Mutating a nanobody against a Planctomycetia helix-turn-helix protein

The site on this helix-turn-helix domain-containing protein from Planctomycetia posed a mixed chemical problem. Aliphatic and aromatic side chains lay beside charged groups and glycine-containing loops, so a binder had to cover greasy surface without stranding polar atoms away from water.

Target sequence: MQSHNANVVPAAAALITVAELANLLGVSVRTVWRKESTGYLPHPVRIGGLVRWRRNEIMQWIEDGCPKPGKQ

Starting nanobody, numbered sequentially along the chain: DVQLQASGGGSVQAGGSLRLSCVASQNTESFFTMGWYRQVPGSQRERVALILSKLKIYAGSVEGRFTISRDNAKNSIYLQMNNLKPEDSAVYYCRADDEDDYWGQGTQVTVSS

This is the structural model for those sequences.
Amino acid sequence: MQSHNANVVPAAAALITVAELANLLGVSVRTVWRKESTGYLPHPVRIGGLVRWRRNEIMQWIEDGCPKPGKQ
Amino acid sequence: DVQLQASGGGSVQAGGSLRLSCVASQNTESFFTMGWYRQVPGSQRERVALILSKLKIYAGSVEGRFTISRDNAKNSIYLQMNNLKPEDSAVYYCRADDEDDYWGQGTQVTVSS
Repeated sequence: MQSHNANVVPAAAALITVAELANLLGVSVRTVWRKESTGYLPHPVRIGGLVRWRRNEIMQWIEDGCPKPGKQ
Repeated sequence: DVQLQASGGGSVQAGGSLRLSCVASQNTESFFTMGWYRQVPGSQRERVALILSKLKIYAGSVEGRFTISRDNAKNSIYLQMNNLKPEDSAVYYCRADDEDDYWGQGTQVTVSS
């Protein structure tokens, strides 16, 4: 029996992992953490011990050209 | 220090095409992003196109008309601008970004109707 296609990700998969973010940007996980540590990325949410990013905030940030805070 | 040399600007009539080039003093993949911005007097620089590893992002006003590309062997990025309109007239700047921002000197694009 083939896998059920009900696994199509909803348009509102609201939180993404550091690995998913790294893949979206085409960079390493280390680079994502480095950019997070300097305040470059949209702020993550923390759920227990887990760190996630809001997908819509990341997508908007990408559409905005990956801006850094305070740089125009 | 990082140096960016932008070229390829000029004057064209509406509907025309130009290709901008930006040569970096180091491998373009060493930066987090590279891209093209433009500025008219009295306004902030606005993003036109950005390349980040495998992503290419365009301002809505140029999507479908402009194409950013990268040639790592030449340490360069390019902006192919087709179907130019008078509102595309601006100084175009190459930008490279990682820990610090680096900007080229700009190249003037003037599109007459």

All structures and binding changes here were computed, not measured. In the starting model, the binder's Phe32 in CDR1 lay against target Val27, Thr31, Lys35, Tyr40 and Trp61. CDR2 covered target Leu25 and Ile62, while acidic CDR3 residues paired with target Arg34, Lys35 and Lys68. Each mutant was built on, and compared with, the best binder so far, called the template.

1. As a result of changing phenylalanine 32 to threonine, leucine 50 to isoleucine and leucine 52 to phenylalanine, much predicted affinity was lost. Threonine probably could not fill the ring's place beside target Tyr40 and Trp61, although the leucines' contacts with target Gly65 and Leu25 were also at stake. The mutant had no reliable pose to check.

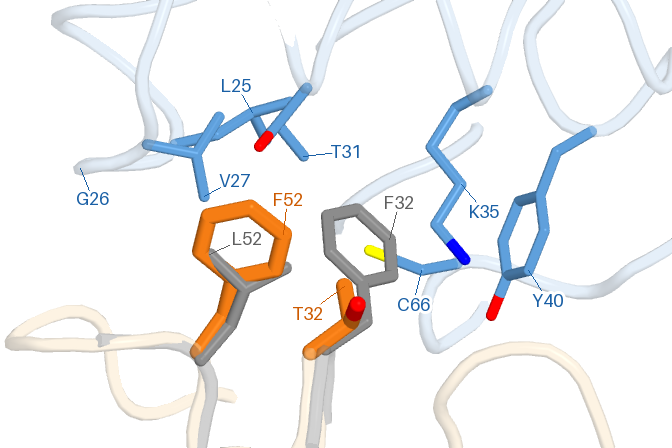
Phenylalanine 32 to threonine and leucine 52 to phenylalanine, overlaid on the template's pose, with old side chains gray, new ones orange and target residues, including Leu25 and Tyr40, blue. Each close-up shows one of several predicted models, with close polar atoms joined by dashes; the text goes by what most predictions agree on, which may be fewer bonds.

2. The modelled affinity conferred by phenylalanine 32 to glutamate, isoleucine 57 to glutamine and arginine 95 to glycine trailed the template's by far. No dependable complex emerged, plausibly because polar groups replaced hydrophobic ones facing target Trp61 and Ile62.

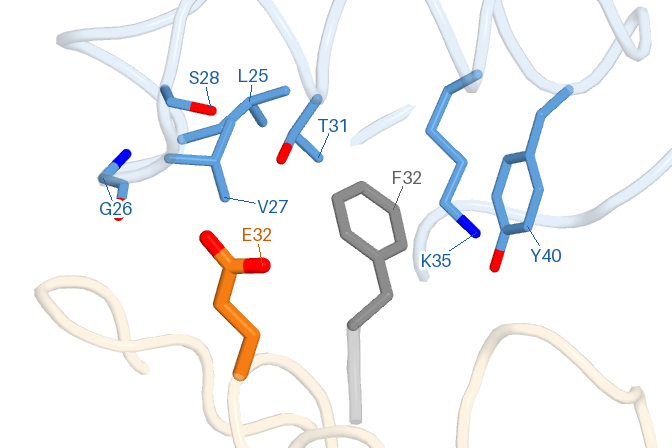
Phenylalanine 32 to glutamate, overlaid on the template's pose near target Val27, Lys35 and Tyr40.

3. The mutant carrying phenylalanine 32 to tyrosine and aspartate 98 to glutamate was predicted to lose much affinity. Its placement was uncertain. The added hydroxyl may have crowded the ring's site, or the longer acid may have disturbed Asp98's salt bridges to target Arg34 and Lys35.

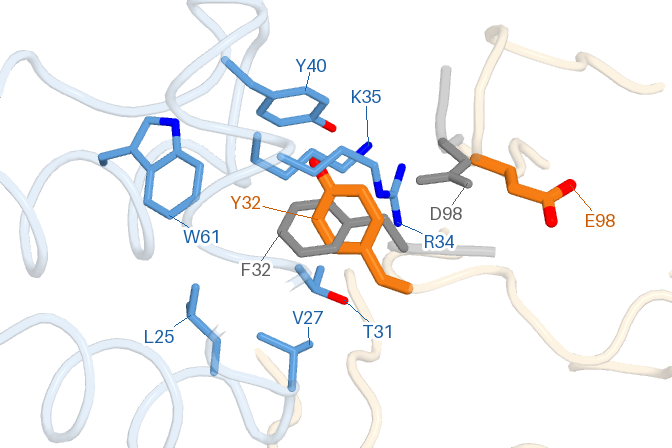
Phenylalanine 32 to tyrosine and aspartate 98 to glutamate, overlaid on the template's pose near target Arg34, Lys35 and Trp61.

4. With threonine 33 to leucine, isoleucine 57 to glutamate and arginine 95 to leucine, computed affinity fell steeply. Thr33 and Arg95 had only grazed the target, so placing a charge against target Ile62 was a plausible cause, though the new contacts were unresolved.

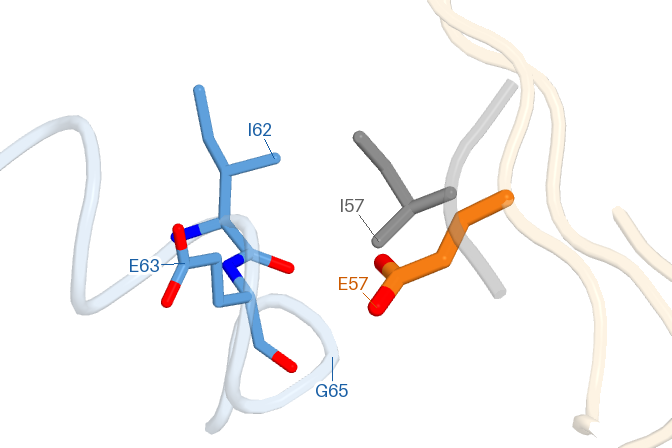
Isoleucine 57 to glutamate beside target Ile62 and Glu63.

5. The predicted affinity conferred by threonine 33 to valine and leucine 52 to isoleucine exceeded the template's, and both were carried forward. Ile52 still rested on target Leu25, while position 33 brushed target Tyr40 instead of Cys66. Elsewhere, binder Arg47 gained a salt bridge to target Glu63, and binder Arg95 a hydrogen bond to the target's Gly65 backbone, but bridges to target Arg34 and Lys68 were lost. The benefit may have come from a subtle reseating of the binder.

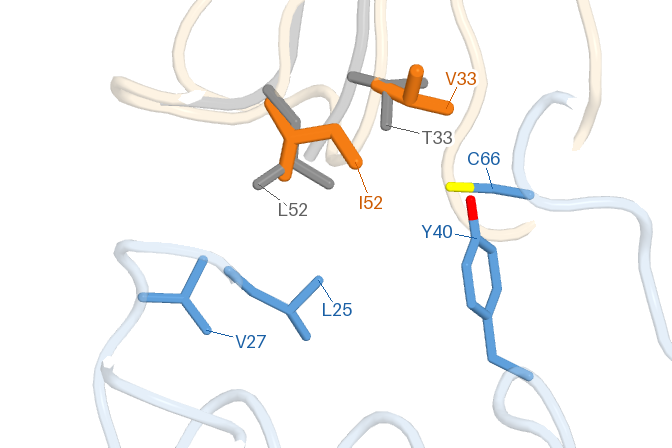
Leucine 52 to isoleucine and threonine 33 to valine near target Leu25, Tyr40 and Cys66.

6. The mutant with phenylalanine 32 to glycine, arginine 95 to glycine and aspartate 98 to serine was expected to bind far more weakly. It could not be placed reliably, perhaps because it gave up aromatic packing, the bond to target Gly65 and a salt bridge to target Lys35 together.

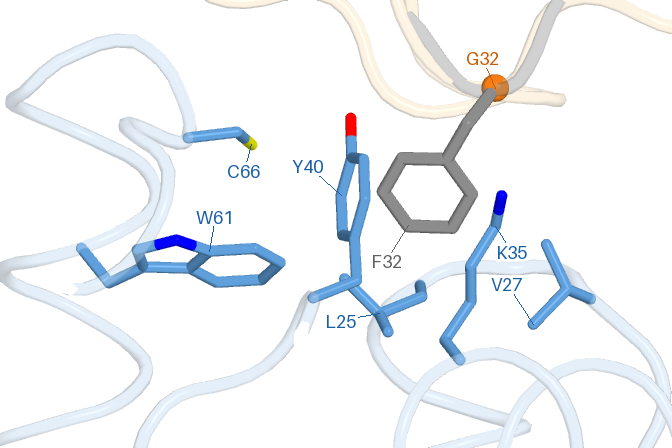
Phenylalanine 32 to glycine, overlaid on the template's pose near target Lys35, Tyr40 and Trp61.

7. Changing phenylalanine 32 to glutamine, aspartate 97 to glutamate and aspartate 98 to leucine cost much predicted affinity. Asp97 had engaged target Tyr40 and Lys68. The new geometry was unclear, but glutamine seemed a poor substitute for a ring, and leucine could not pair with the charge of target Lys35.

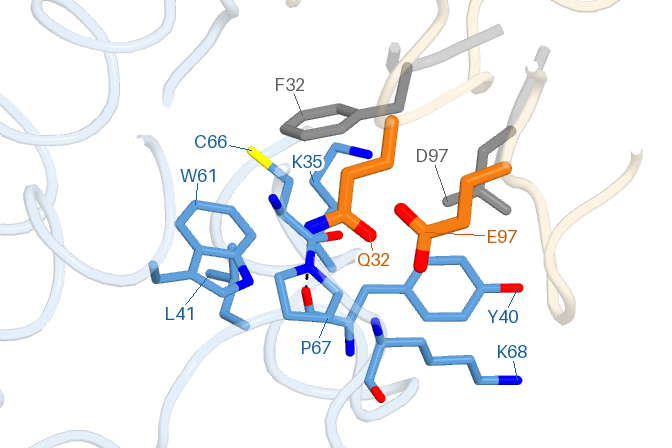
Phenylalanine 32 to glutamine and aspartate 97 to glutamate near target Tyr40, Trp61 and Lys68.

8. The computed affinity conferred by phenylalanine 32 to leucine, isoleucine 57 to leucine and arginine 95 to phenylalanine fell far short of the template's. No trustworthy pose remained. Hydrophobicity alone may not have sufficed at position 32, or losing arginine's bond to target Gly65 may have mattered more.

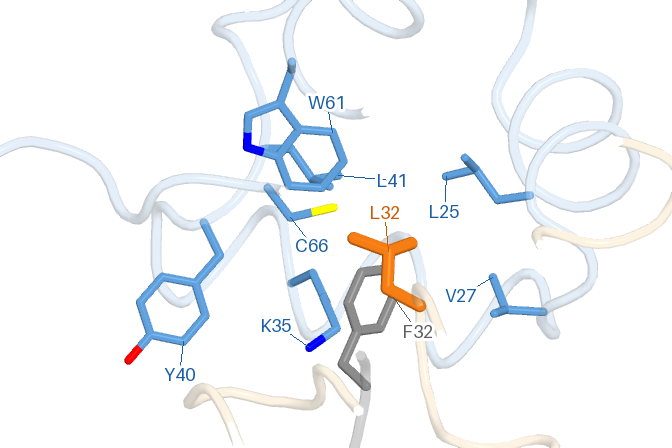
Phenylalanine 32 to leucine among target Lys35, Tyr40 and Trp61.

9. The mutant with leucine 55 to lysine, isoleucine 57 to phenylalanine and glutamate 99 to aspartate was predicted to gain affinity, and became the template. Position 55 moved from target Ile62 to Leu25 and Gly26, while Phe57 kept target Ile62 covered. Asp99 made a backbone hydrogen bond to target Lys68, which glutamate had only skimmed. Lysine can pack with its carbon chain while its charge stays solvated, which may have suited this spot, though no mutation was tested alone.

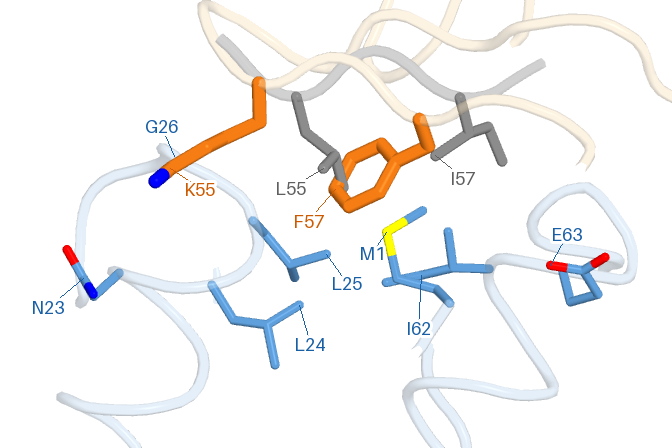
Leucine 55 to lysine and isoleucine 57 to phenylalanine near target Leu25, Gly26 and Ile62.

10. As a result of isoleucine 52 to leucine, serine 53 to tryptophan and arginine 95 to isoleucine, modelled affinity dropped sharply, leaving the pose undefined. Leucine had been tolerated at the start, so suspicion fell on tryptophan's bulk and on replacing the residues bonded to the target backbone at Gly26 and Gly65.

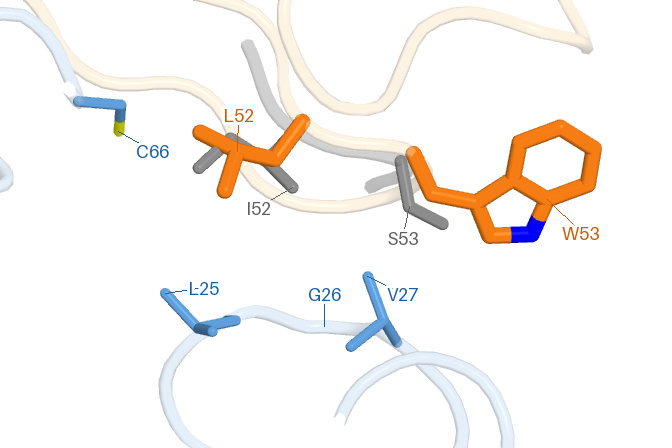
Isoleucine 52 to leucine and serine 53 to tryptophan beside target Leu25, Gly26 and Val27.

11. The expected affinity conferred by lysine 55 to leucine and aspartate 99 to proline lagged far behind the template's. There was no dependable structure. Since earlier templates had accommodated Leu55, proline was the likelier culprit, perhaps distorting the backbone that bonded to target Lys68.

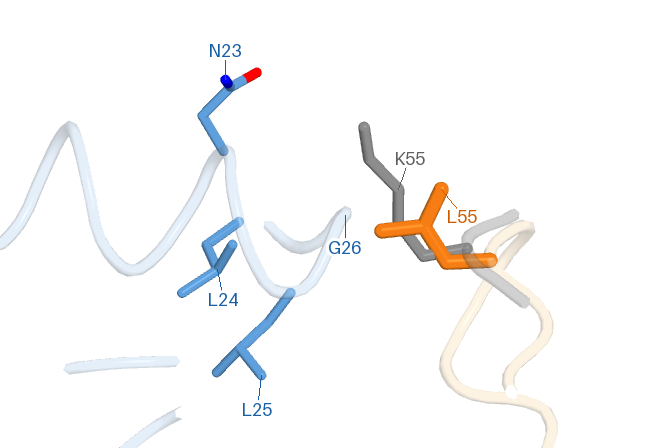
Lysine 55 to leucine beside target Asn23, Leu24, Leu25 and Gly26.

12. The mutant with methionine 34 to valine, isoleucine 52 to alanine and phenylalanine 57 to leucine was predicted to lose much affinity. Its contacts were uncertain, but smaller side chains probably covered target Leu25 and Ile62 less well. Met34 had made no steady target contact and may have supported the nanobody's fold.

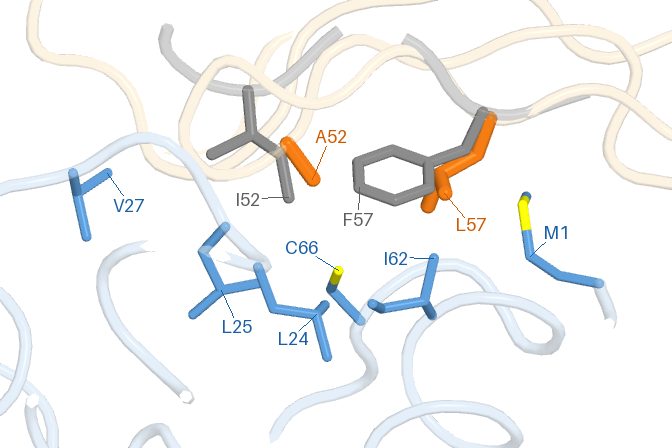
Phenylalanine 57 to leucine and isoleucine 52 to alanine, overlaid on the template's pose near target Leu25 and Ile62.

13. With serine 53 to alanine, aspartate 97 to serine and aspartate 100 to alanine, predicted affinity was gained, and all three entered the template. Ser97 kept the hydrogen bond to target Tyr40 without the salt bridge to target Lys68, Ala53 gave up the bond to target Gly26, and position 100 stayed marginal. Meanwhile, the binder's framework residues Tyr37 and Arg47 settled against target Gly65, with Tyr37 bonding to its backbone, which may have outweighed the losses.

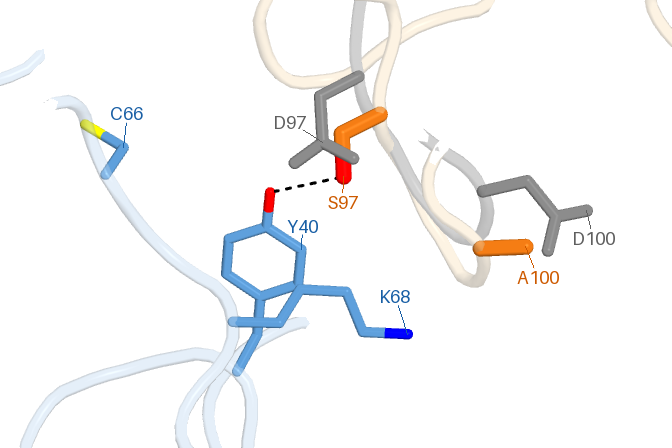
Aspartate 97 to serine and aspartate 100 to alanine near target Tyr40 and Lys68.

14. The computed affinity conferred by alanine 53 to glutamine, serine 97 to methionine and aspartate 101 to tryptophan trailed the template's by a wide margin. Each larger side chain found packing: Gln53 on target Val27, Met97 on target Tyr40, and Trp101 on target Pro67 and Lys68. However, serine's hydrogen bond vanished, and binder Phe32, Tyr37 and Leu50 lost packing against target Tyr40, Gly65 and Cys66, respectively. The added bulk seemed to have pried the central interface apart.

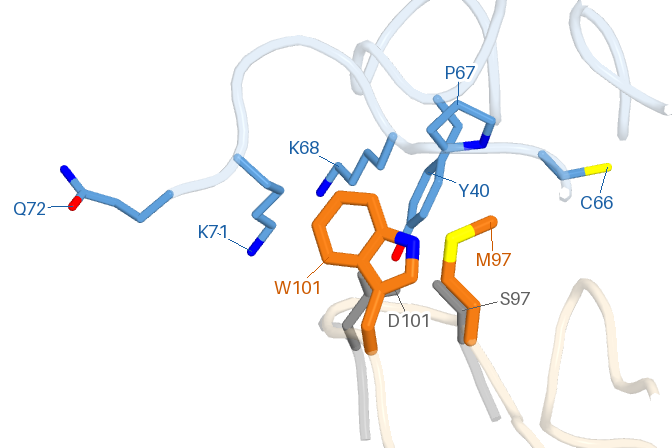
Aspartate 101 to tryptophan and serine 97 to methionine near target Tyr40, Pro67 and Lys68.

15. The mutant with isoleucine 52 to tyrosine, serine 97 to isoleucine and aspartate 101 to phenylalanine was expected to lose a great deal of affinity. No convincing pose was found. A ring may have been too large beside target Leu25, and isoleucine lacked serine's hydroxyl for target Tyr40.

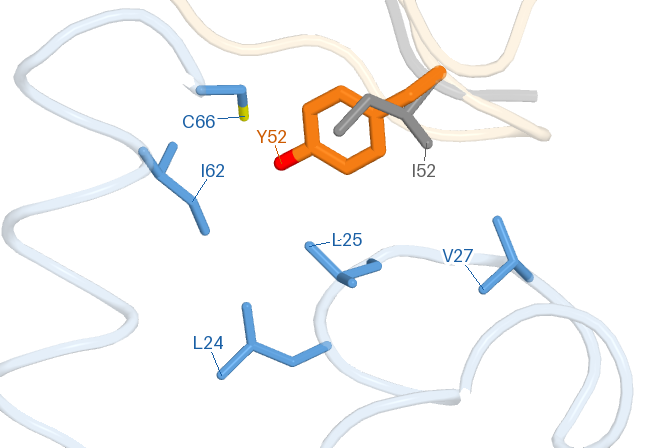
Isoleucine 52 to tyrosine, overlaid on the template's pose near target Leu25 and Val27.

16. As a result of threonine 28 to isoleucine, valine 33 to isoleucine and lysine 55 to arginine, predicted affinity was lost. Position 28 stayed clear of the target, and Arg55 reproduced lysine's contacts, which by now included hydrogen bonds to the target backbone at Asn23 and Leu24. Ile33 pressed on target Tyr40 and Cys66 while binder Arg95 lost a hydrogen bond to that tyrosine, suggesting crowding.

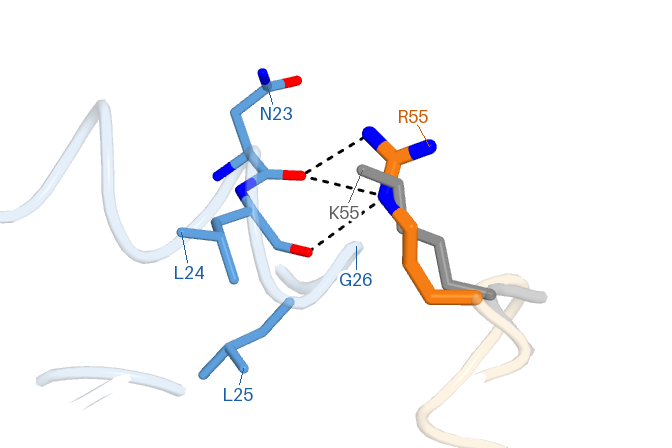
Lysine 55 to arginine beside target Asn23, Leu24, Leu25 and Gly26.

17. The modelled affinity conferred by isoleucine 52 to tryptophan, alanine 53 to glutamine and aspartate 101 to tyrosine lay far below the template's. The binding geometry was unresolved, but larger residues plausibly overfilled the space along target Leu25 to Val27.

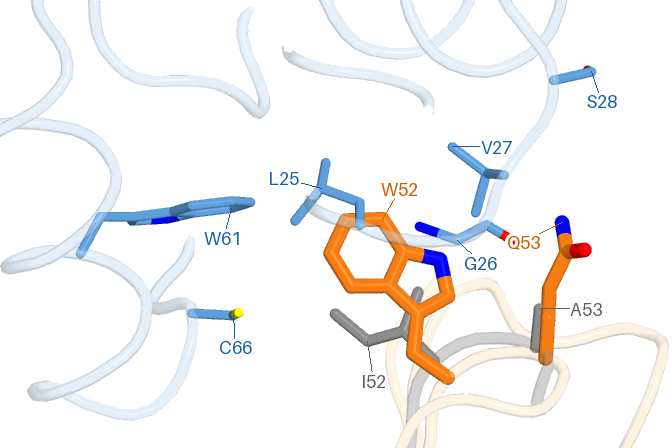
Isoleucine 52 to tryptophan and alanine 53 to glutamine, overlaid on the template's pose near target Leu25, Gly26 and Val27.

The best design was mutant 13, which also carried the mutations from mutants 5 and 9. Its interface was confidently modelled, and its predicted binding far surpassed that of the starting nanobody.

Final sequence: DVQLQASGGGSVQAGGSLRLSCVASQNTESFFVMGWYRQVPGSQRERVALIIAKKKFYAGSVEGRFTISRDNAKNSIYLQMNNLKPEDSAVYYCRASDDADYWGQGTQVTVSS

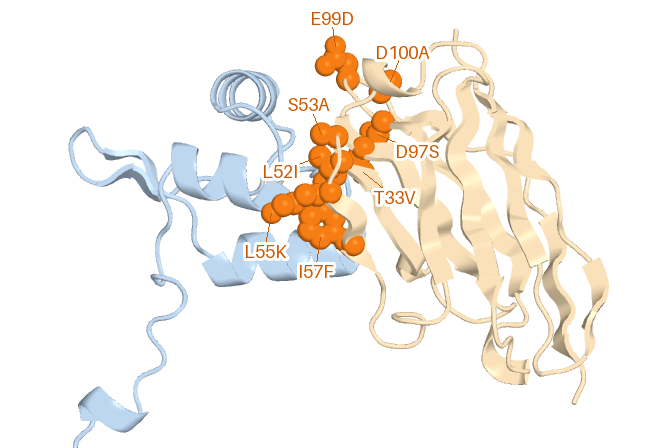
The final complex, with the target pale blue, the binder pale orange and side chains that differ from the start as orange spheres.

The predictions favored a closely fitted hydrophobic center: binder Phe32 against target Tyr40 and Trp61, a medium aliphatic residue at 52 on target Leu25, and a hydrophobic one at 57 on target Ile62. Around it, they favored hydrogen-bond donors to the target backbone (binder Tyr37, Arg47, Lys55 and Arg95), a small polar residue at 97 for target Tyr40, and acids at 98 and 99 facing the target's Arg34 and Lys35 patch. They disfavored mutants that replaced binder Phe32 or Arg95, put a ring or alanine at 52 or proline at 99, or added bulk at 53, 97 and 101, although these mutations always came with others and their separate costs remained inferences.